Interviewer: The target is a bacterial tRNA (cytidine(34)-2'-O)-methyltransferase, with this sequence: MFNIILFQPEIPPNTGNIIRLCANTGSQLHLIRPLGFDLDDKHLRRAGLDYHEYASVRVYDTLVECLDTLPKQSVRRESPNTDHRTEHLPHSKLPPTAEEPNASLAELADTCRVFAFTTKASHPYHEVQFQRGDAFLFGPESRGLPPEVLAAFVPERRLRLPMLPDNRSLNLSNTVAVTVFEAWRQCGFDGAGLGN

The starting design is an 88-residue minibinder: QKTNKELEKELKKALKEFKEAIEKDDDEEEFDAMSRLFDVIKEARDNDEEIYELVRIFMYRRAENGGDDDDYDDFFIKVAREVLKILR

In silico complex, binder last:
């Protein structure tokens, strides 16, 4: 149904729960390196996952490489392609300066249906009309999405879950689950085993 | 909002439960205990800038080293202990 993208995830049980969620909802999971844990980590496997669920996960060195695999809208922007794309992992080096997003990332964020989730966004997620193949981007548990990543998204593509005032943020796996099920509800629960 | 004393008490409890799950070698209990421990650390992080930076730095360093320094259980216990020092 959807694409779930975890940017540099840090906590194995959260990723394990999200792998199961993706299997149960027919969503594709994408992980962006560096990961805070080994994919063979026992805590990841202990989520009750079988080999098939685990083997379906995609892993990428950069967010740009991940977004490049996603469906594009027909609008093409001119980019000279040499905007300091590197083979180095983004996490092992600080991203480009905060005042300027990566040009390739901004182009892909413009041409893909990708929604970045952050507590700093002003748009509630439920006010957006989602469709099949939409991608949902979530940040690392300890710090959220970096500012330079968020800067690649226009305000309408930066979303938050509504919460009561003066509350703590939700666990990552809960945030992903709520997002996927709202989007799936908007799609009429297409492909689900339930009637109604 | 919780106070540092309330968070310290919760963190001590969650850390104890995590260590007990490791000693029992119970995979499902260990998974659940790690999840609860992180939830308390995250709450402490959300209320204190020093804790926020400490947790951020620990997670950066682990990812940079490819996770080779310690197994994840030992690493996570270390993170929890350093957070406790700030809460005291």
């Amino acid at each position: 149904m959807f694409n779930i993208i975890l940017f540099q995830p840090e906590i194995p049980p959260n990723t394990g729960n999200i792998i199961r969620l993706c299997a149960n909802t027919g969503s594709q999971l994408h992980l962006i390196r560096p990961l805070g844990f080994d994919l063979d980590d026992k805590h990841l496997r202990r989520a009750g996952l079988d080999y098939h669920e685990y083997a379906s996960v995609r892993v990428y060195d950069t967010l740009v490489e991940c977004l490049d695999t996603l469906p594009k809208q027909s609008v093409r922007r001119e980019s000279p392609n040499t905007d300091h794309r590197t083979e180095h992992l983004p996490h092992s080096k600080l991203p480009p300066t905060a005042e300027e997003p990566n040009a390739s990332l901004a182009e892909l964020a413009d041409t893909c249906r990708v929604f970045a989730f952050t507590t700093k966004a002003s748009h509630p997620y439920h006010e957006v009309q989602f469709q099949r193949g939409d991608a949902f981007l979530f940040g690392p548990e300890s710090r959220g999405l970096p500012p330079e990543v968020l800067a690649a998204f226009v305000p309408e593509r930066r979303l938050r879950l509504p919460m009561l005032p003066d509350n703590r943020s939700l666990n990552l796996s809960n945030t992903v689950a709520v997002t996927v099920f709202e989007a799936w509800r908007q799609c009429g629960f297409d492909g689900a085993g339930l009637g109604n | 909002q919780k106070t540092n004393k309330e968070l310290e008490k919760e963190l001590k409890k969650a850390l104890k439960e995590f260590k007990e799950a490791i000693e029992k070698d119970d995979d499902e209990e260990e998974f659940d205990a790690m999840s609860r421990l992180f939830d308390v650390i995250k709450e402490a992080r959300d209320n204190d800038e020093e804790i926020y930076e400490l947790v951020r730095i620990f997670m950066y360093r682990r990812a940079e080293n490819g996770g080779d320094d310690d197994d994840y259980d030992d690493f996570f216990i270390k993170v929890a202990r350093e957070v406790l020092k700030i809460l005291r």

Where do they meet?

Designer: Binder helices 2, 3 and 4 cover the target's Glu10 to Asn17, Pro34 to Phe37 and Asp41 to Arg46, along with its loops at Glu141 to Arg143 and Asp166 to Asn171. Every structure and outcome here is a computed prediction, with no laboratory measurement behind it. Each round mutates the parent, the best design so far.

Interviewer: Would Phe38→Met with Tyr72→Met be a gain or a loss for binding?

Designer: A large predicted loss. In the parent, Phe38 on helix 2 rests against the target's Ile11 and Glu141. Tyr72 on helix 4 lies against the target's Pro12 and Phe37 and hydrogen-bonds to its Glu10 backbone. The variant cannot be placed reliably. Flexible methionines may be poor substitutes for flat rings, though either mutation could be responsible.

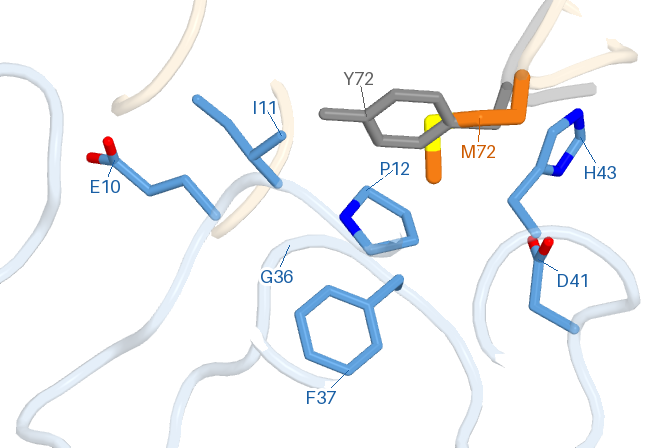
Tyr72→Met near target Glu10, Pro12 and Phe37, with the old side chain gray, the new one orange and target residues blue. Each close-up shows one of several predicted models, with close polar atoms joined by dashes; only those that persist from model to model count as bonds in the text.

Interviewer: Is Met59→Val with Asp73→Asn deleterious?

Designer: Yes, severely, in the prediction, and no dependable binding mode emerges. The parent's Met59, on helix 3, touches target Glu10, Ile11 and Ser142, while its Asp73 forms a salt bridge with target Lys42 and a hydrogen bond with target His43. Valine has less reach and asparagine has no charge, so either could matter.

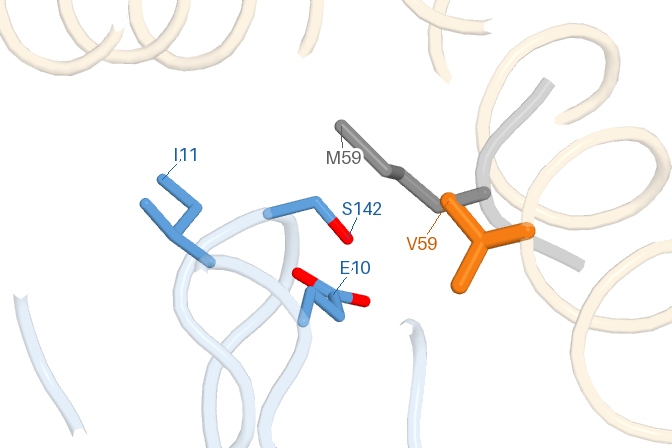
Met59→Val beside target Glu10, Ile11 and Ser142.

Interviewer: I need a binder at least as good as the parent. Does Phe38→Trp with Met59→Phe clear that bar?

Designer: Yes, it is predicted to surpass it by far. Both positions keep their target partners: Ile11 and Glu141 for Trp38, and Glu10, Ile11 and Ser142 for Phe59. Binder Ser35 gains contact with target Pro13, while binder Glu30 loses its hydrogen bond to target His43. Larger rings probably fill the space around the target's Ile11 better, though the credit belongs to the pair. This becomes the parent.

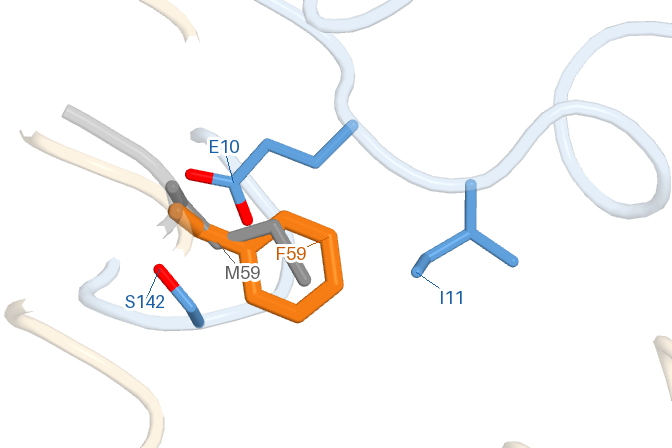
Met59→Phe beside target Glu10, Ile11 and Ser142.

Interviewer: Is Met34→Leu with Ala63→Phe harmful or helpful?

Designer: Very harmful, by the prediction. Binder Met34 touches target Pro12, Pro13 and His43, and leucine loses Pro12. On helix 3, Ala63 meets only target Pro34, whereas phenylalanine also reaches Gln8, Glu10, Leu35 and Gly36. Yet binder Glu30 loses its salt bridge to target Arg46. The ring may be crowding the interface despite its extra contacts.

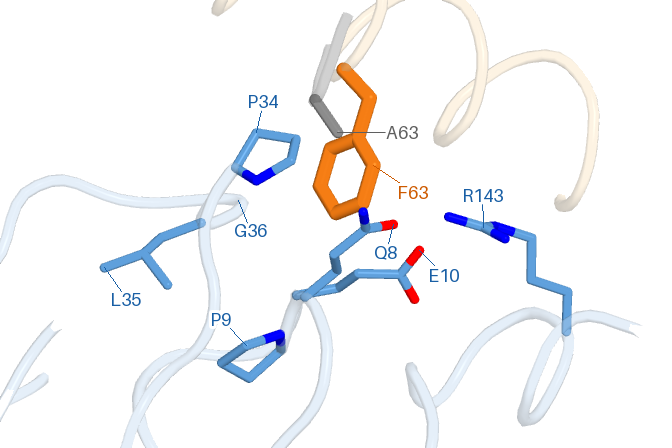
Ala63→Phe among target Gln8, Glu10, Pro34, Leu35 and Gly36.

Interviewer: Before I order Gln1→Asn with Asp27→Ser, does it hurt binding?

Designer: No, it is predicted to be essentially neutral. The binder's first residue only grazes target Arg168, and asparagine has no lasting contact. Ser27, on helix 2, leans on target Arg46 as aspartate does, so that charge seems dispensable. The parent stays.

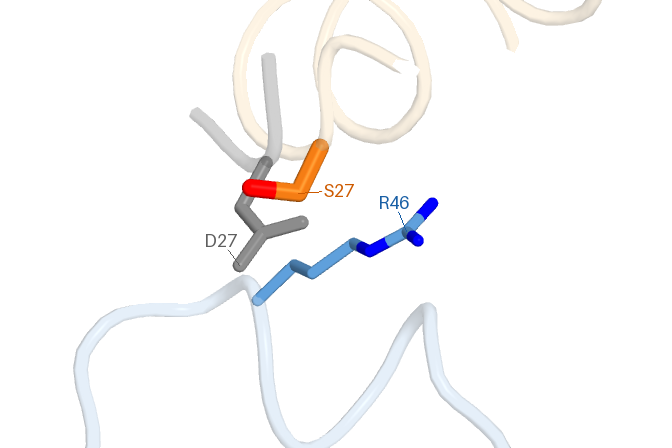
Asp27→Ser beside target Arg46.

Interviewer: Is the interaction likely to be reinforced by Asp39→Glu with Tyr60→Phe?

Designer: No, likely left as is. On helix 2, Glu39 keeps aspartate's hydrogen bond to target Asn171 and also rests against it. Binder position 60 gives up a faint touch on target Arg143, and binder Lys42 loses its side-chain bond to target Ser169. These shifts may be minor or may cancel out.

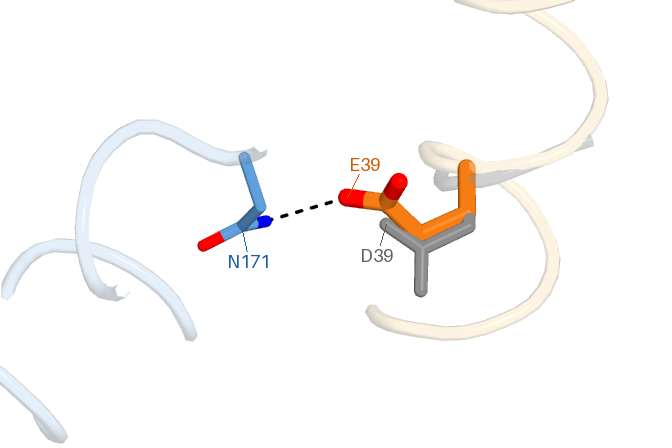
Asp39→Glu beside target Asn171.

Interviewer: Would Phe31→Ile with Ala63→Tyr be a gain or a loss?

Designer: A heavy loss is predicted. Phe31, on helix 2, spans target Pro13, Asn17, Arg46 and Ala47. Isoleucine picks up the target's His43 but drops Asn17 and Ala47. Tyr63 adds target Gln8 to alanine's Pro34 contact. Again a large ring at binder position 63 accompanies a setback, but the smaller residue at 31 could equally explain it.

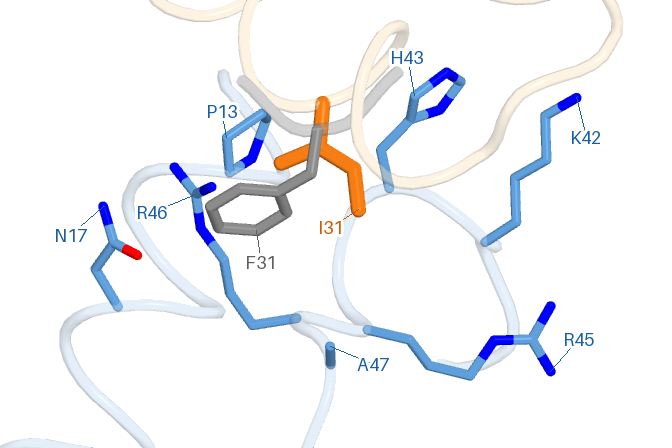
Phe31→Ile near target Pro13, Asn17, His43, Arg46 and Ala47.

Interviewer: Is Asp27→Tyr with Tyr52→Leu deleterious?

Designer: Yes, strongly so in the model, which finds no trustworthy placement. The parent's Asp27 sits against target Arg46, and its Tyr52, on helix 3, only brushes target Ser142 and Arg143. Since serine is tolerated at 27, bulk is a likelier problem than lost charge. Leu52 might also unsettle the binder's own core.

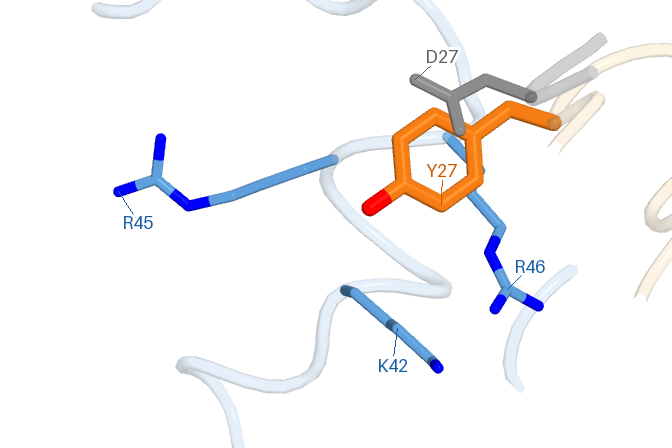
Asp27→Tyr laid onto the parent's pose, near target Lys42, Arg45 and Arg46.

Interviewer: Does Asp39→Ile with Arg56→Asn at least match the parent?

Designer: No, it is predicted to fall far short, with no convincing complex. Isoleucine's side chain cannot make binder Asp39's hydrogen bond to target Asn171. Asparagine may be too short to lie along target Arg143, as Arg56 does from helix 3. The two effects cannot be separated.

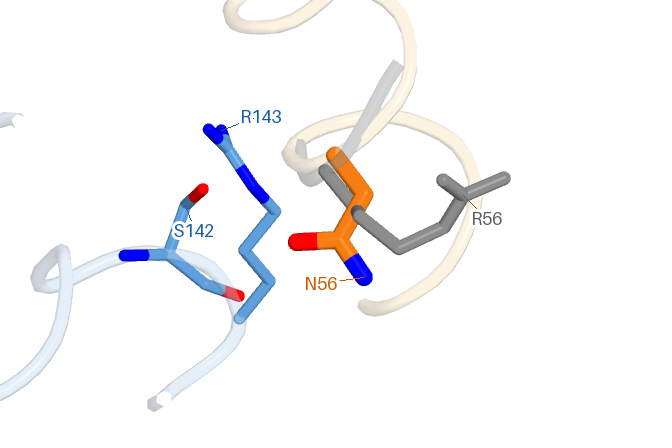
Arg56→Asn laid onto the parent's pose, near target Ser142 and Arg143.

Interviewer: Is Met34→Gln with Asp39→Asn harmful or helpful?

Designer: Neither, going by the prediction. Gln34 loses target His43 but still covers Pro12 and Pro13, perhaps because it shares methionine's slender shape. Asn39 keeps the bond to target Asn171. Together with the glutamate result, that suggests binder position 39 needs hydrogen bonding more than charge. The parent is unchanged.

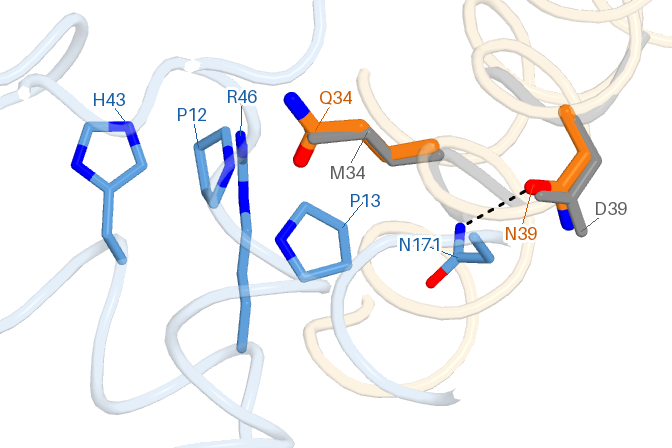
Met34→Gln and Asp39→Asn near target Pro12, Pro13, His43 and Asn171.

Interviewer: Before Arg56→Lys with Ala63→Val goes on the order sheet, does it hurt?

Designer: No, the expected effect is about neutral. Lys56 lies against target Arg143 as arginine does, and Val63 keeps alanine's contact with target Pro34. A long chain at 56 and a compact one at 63 appear sufficient, but give no reason to replace the parent.

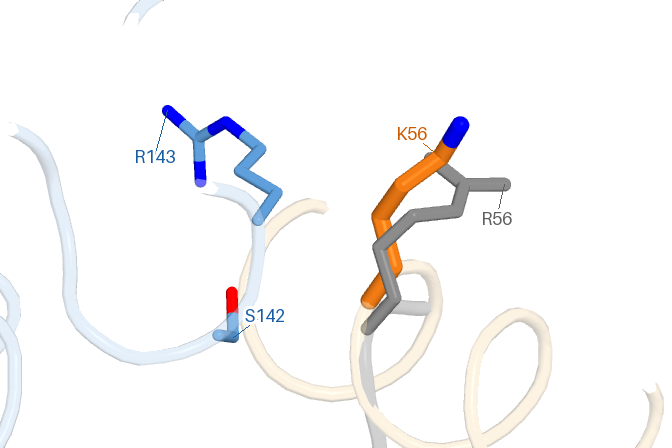
Arg56→Lys beside target Ser142 and Arg143.

Interviewer: Is Tyr72→His with Asp73→Glu likely to reinforce the interaction?

Designer: No, likely to undermine it badly. His72 stays against target Pro12 and Phe37, but trades the Glu10 backbone bond for bonds to the target's Gly36 backbone and Asp41. Glu73 pairs with target Lys42, whereas this parent's Asp73 engages target His43 and Arg46. Binder Glu30 also loses its salt bridge to that arginine. The new polar contacts apparently do not make up for the old.

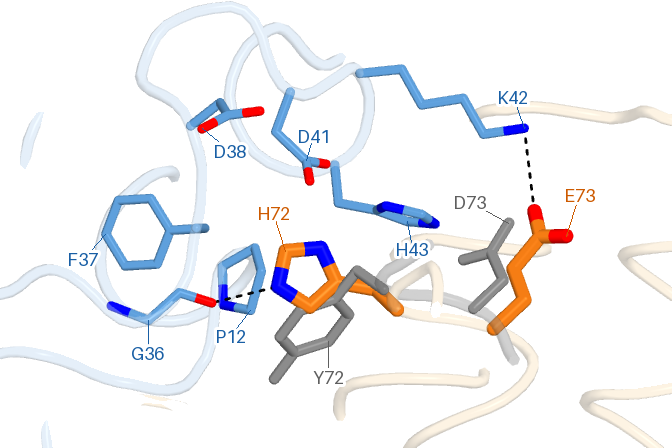
Tyr72→His and Asp73→Glu near target Pro12, Gly36, Phe37, Asp41, Lys42 and His43.

Interviewer: Would Ser35→Thr with Asp46→Arg be a gain or a loss?

Designer: A predicted loss. Both sit on helix 2. Thr35 only skims target Pro13, where serine sits snugly. Binder Arg46 abandons aspartate's hydrogen bond to target Ser169, instead bonding to the target's Asn167 backbone and touching its Arg168. Binder Asp39 and Lys42 lose hydrogen bonds to the same loop, so the long, positive side chain may disturb that network.

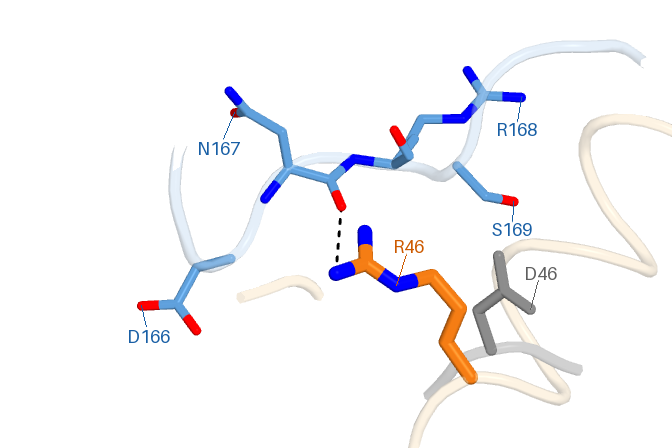
Asp46→Arg beside target Asn167, Arg168 and Ser169.

Interviewer: Is Arg56→His with Arg62→Lys deleterious?

Designer: Yes, the model finds it deleterious. His56 still touches target Arg143. Further along helix 3, Arg62 hydrogen-bonds to the target's Gly36 backbone, which the shorter lysine hardly reaches. That missing bond is a plausible cause, though histidine may contribute.

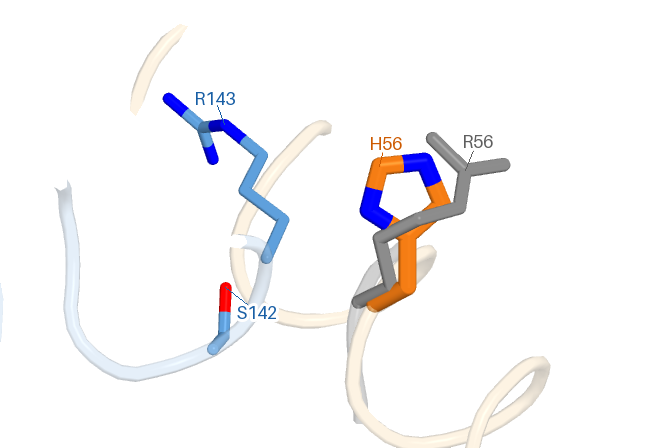
Arg56→His beside target Ser142 and Arg143.

Interviewer: Does Glu43→Ala with Asp46→Leu clear the parent's bar?

Designer: No, it is expected to fall far below, and its position on the target is uncertain. The parent's Glu43 forms a salt bridge with target Arg168, and its Asp46 bonds to target Ser169. Nonpolar side chains can do neither, which probably loosens helix 2 from this loop.

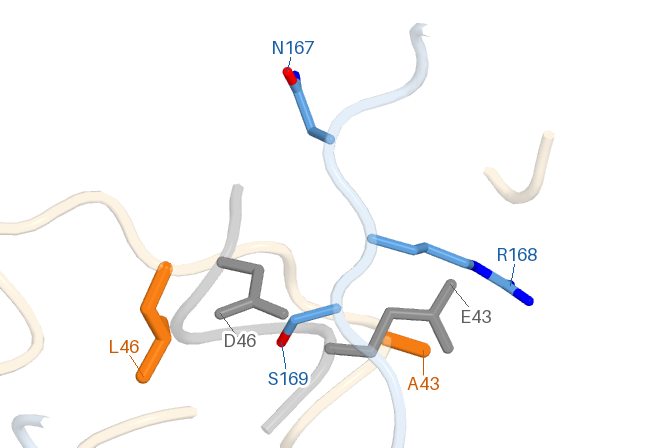
Glu43→Ala and Asp46→Leu laid onto the parent's pose, near target Asn167, Arg168 and Ser169.

Interviewer: Is Arg45→Tyr with Tyr72→Trp harmful or helpful?

Designer: Markedly harmful, as modelled. Binder Arg45 bonds to the backbone of target Glu141 and Ser142, and tyrosine keeps only the Glu141 bond. Trp72 touches target Ile11 and Pro12, but loses Phe37, His43 and the Glu10 backbone bond. Tyrosine's ring and hydroxyl may be hard to replace at 72, although every substitution there comes with another mutation.

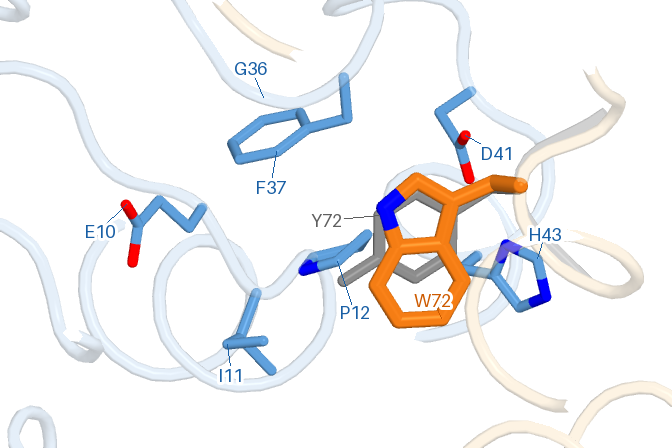
Tyr72→Trp near target Glu10, Ile11, Pro12, Phe37 and His43.

Interviewer: Before I order Asp27→Trp with Met34→Tyr, does binding suffer?

Designer: Yes, predicted binding suffers greatly. Trp27 spreads from target Arg46 to Pro13, Asn17 and Ala47. Tyr34 leaves target Pro12 and His43 and bonds to Asn14 and Asn171. The binder shifts, and its Phe31 loses target Arg46 and Ala47. The new rings seem to win their contacts by displacing an existing fit.

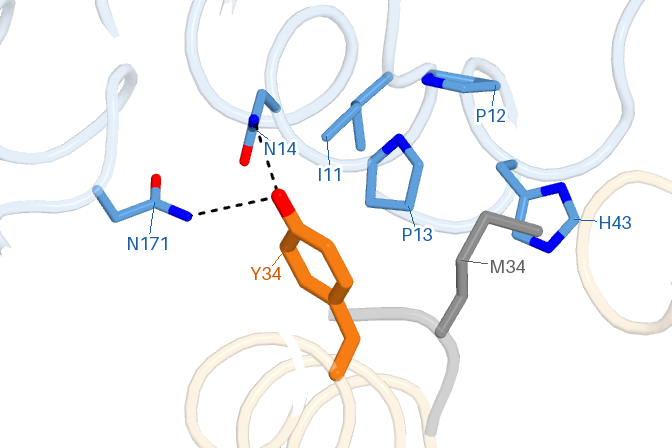
Met34→Tyr among target Ile11, Pro12, Pro13, Asn14, His43 and Asn171.

Interviewer: Is the interaction likely to be reinforced by Lys42→Gln with Asp68→Gly?

Designer: Yes, likely reinforced. On helix 2, Gln42 exchanges lysine's bonds to target Ser169 for one to the target's Leu170 backbone, and binder Asp46 gains a bond to the Ser169 backbone. A neutral amide may suit a loop that carries the target's positive Arg168. Loop position 68 makes no persistent target contact before or after, though glycine could help through flexibility, so the credit cannot be divided. Both mutations are kept.

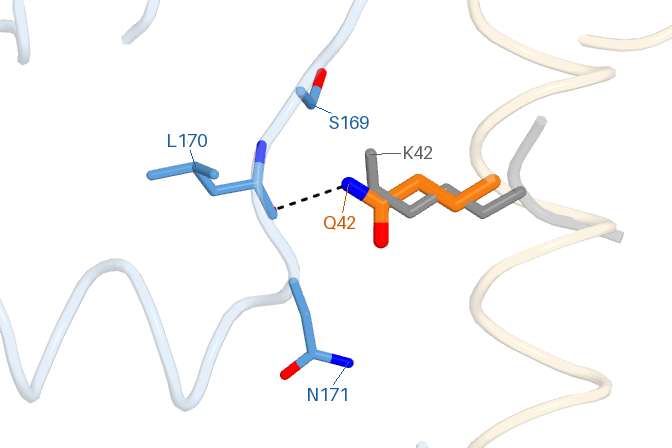
Lys42→Gln beside target Ser169, Leu170 and Asn171.

Interviewer: Which design comes out best overall?

Designer: That one, combining Phe38→Trp, Met59→Phe, Lys42→Gln and Asp68→Gly. Its modelled interface is confident, and it is predicted to bind far better than the start. Its sequence is: QKTNKELEKELKKALKEFKEAIEKDDDEEEFDAMSRLWDVIQEARDNDEEIYELVRIFFYRRAENGGGDDDYDDFFIKVAREVLKILR

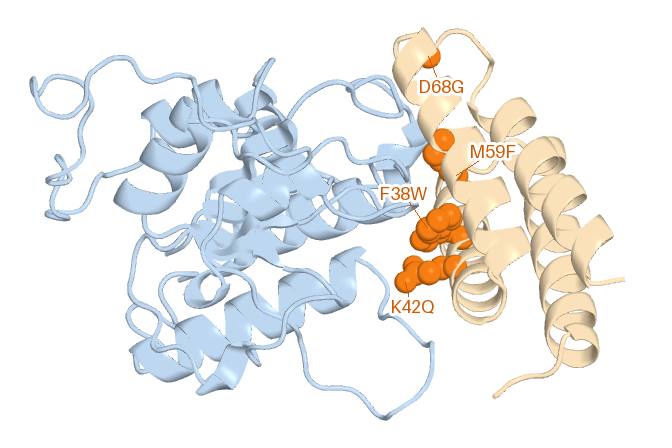
The final complex, with the target pale blue, the binder pale orange and side chains that differ from the start as orange spheres.

Interviewer: What does this target want from a binder?

Designer: The predictions favor aromatic cover over the target's Glu10 to Pro13, from binder Trp38, Phe59, Tyr72 and Phe31, with slender methionine or glutamine at 34. Around that, they favor polar partners: binder Arg45 and Arg62 for the target backbone at Glu141, Ser142 and Gly36, and binder Asp73 for target His43. The target's Ser169 to Asn171 suits binder Gln42, Asp46 and a hydrogen-bonding residue at 39. Binder position 56 seems to prefer arginine or lysine, and 63 alanine or valine.

They disfavor large rings at binder positions 27, 34 and 63, nonpolar replacements at 39, 43 and 46, and replacing Tyr72. Because the mutations come in pairs, each single-position preference is an inference. Extra contacts look useful mainly when the existing fit survives them.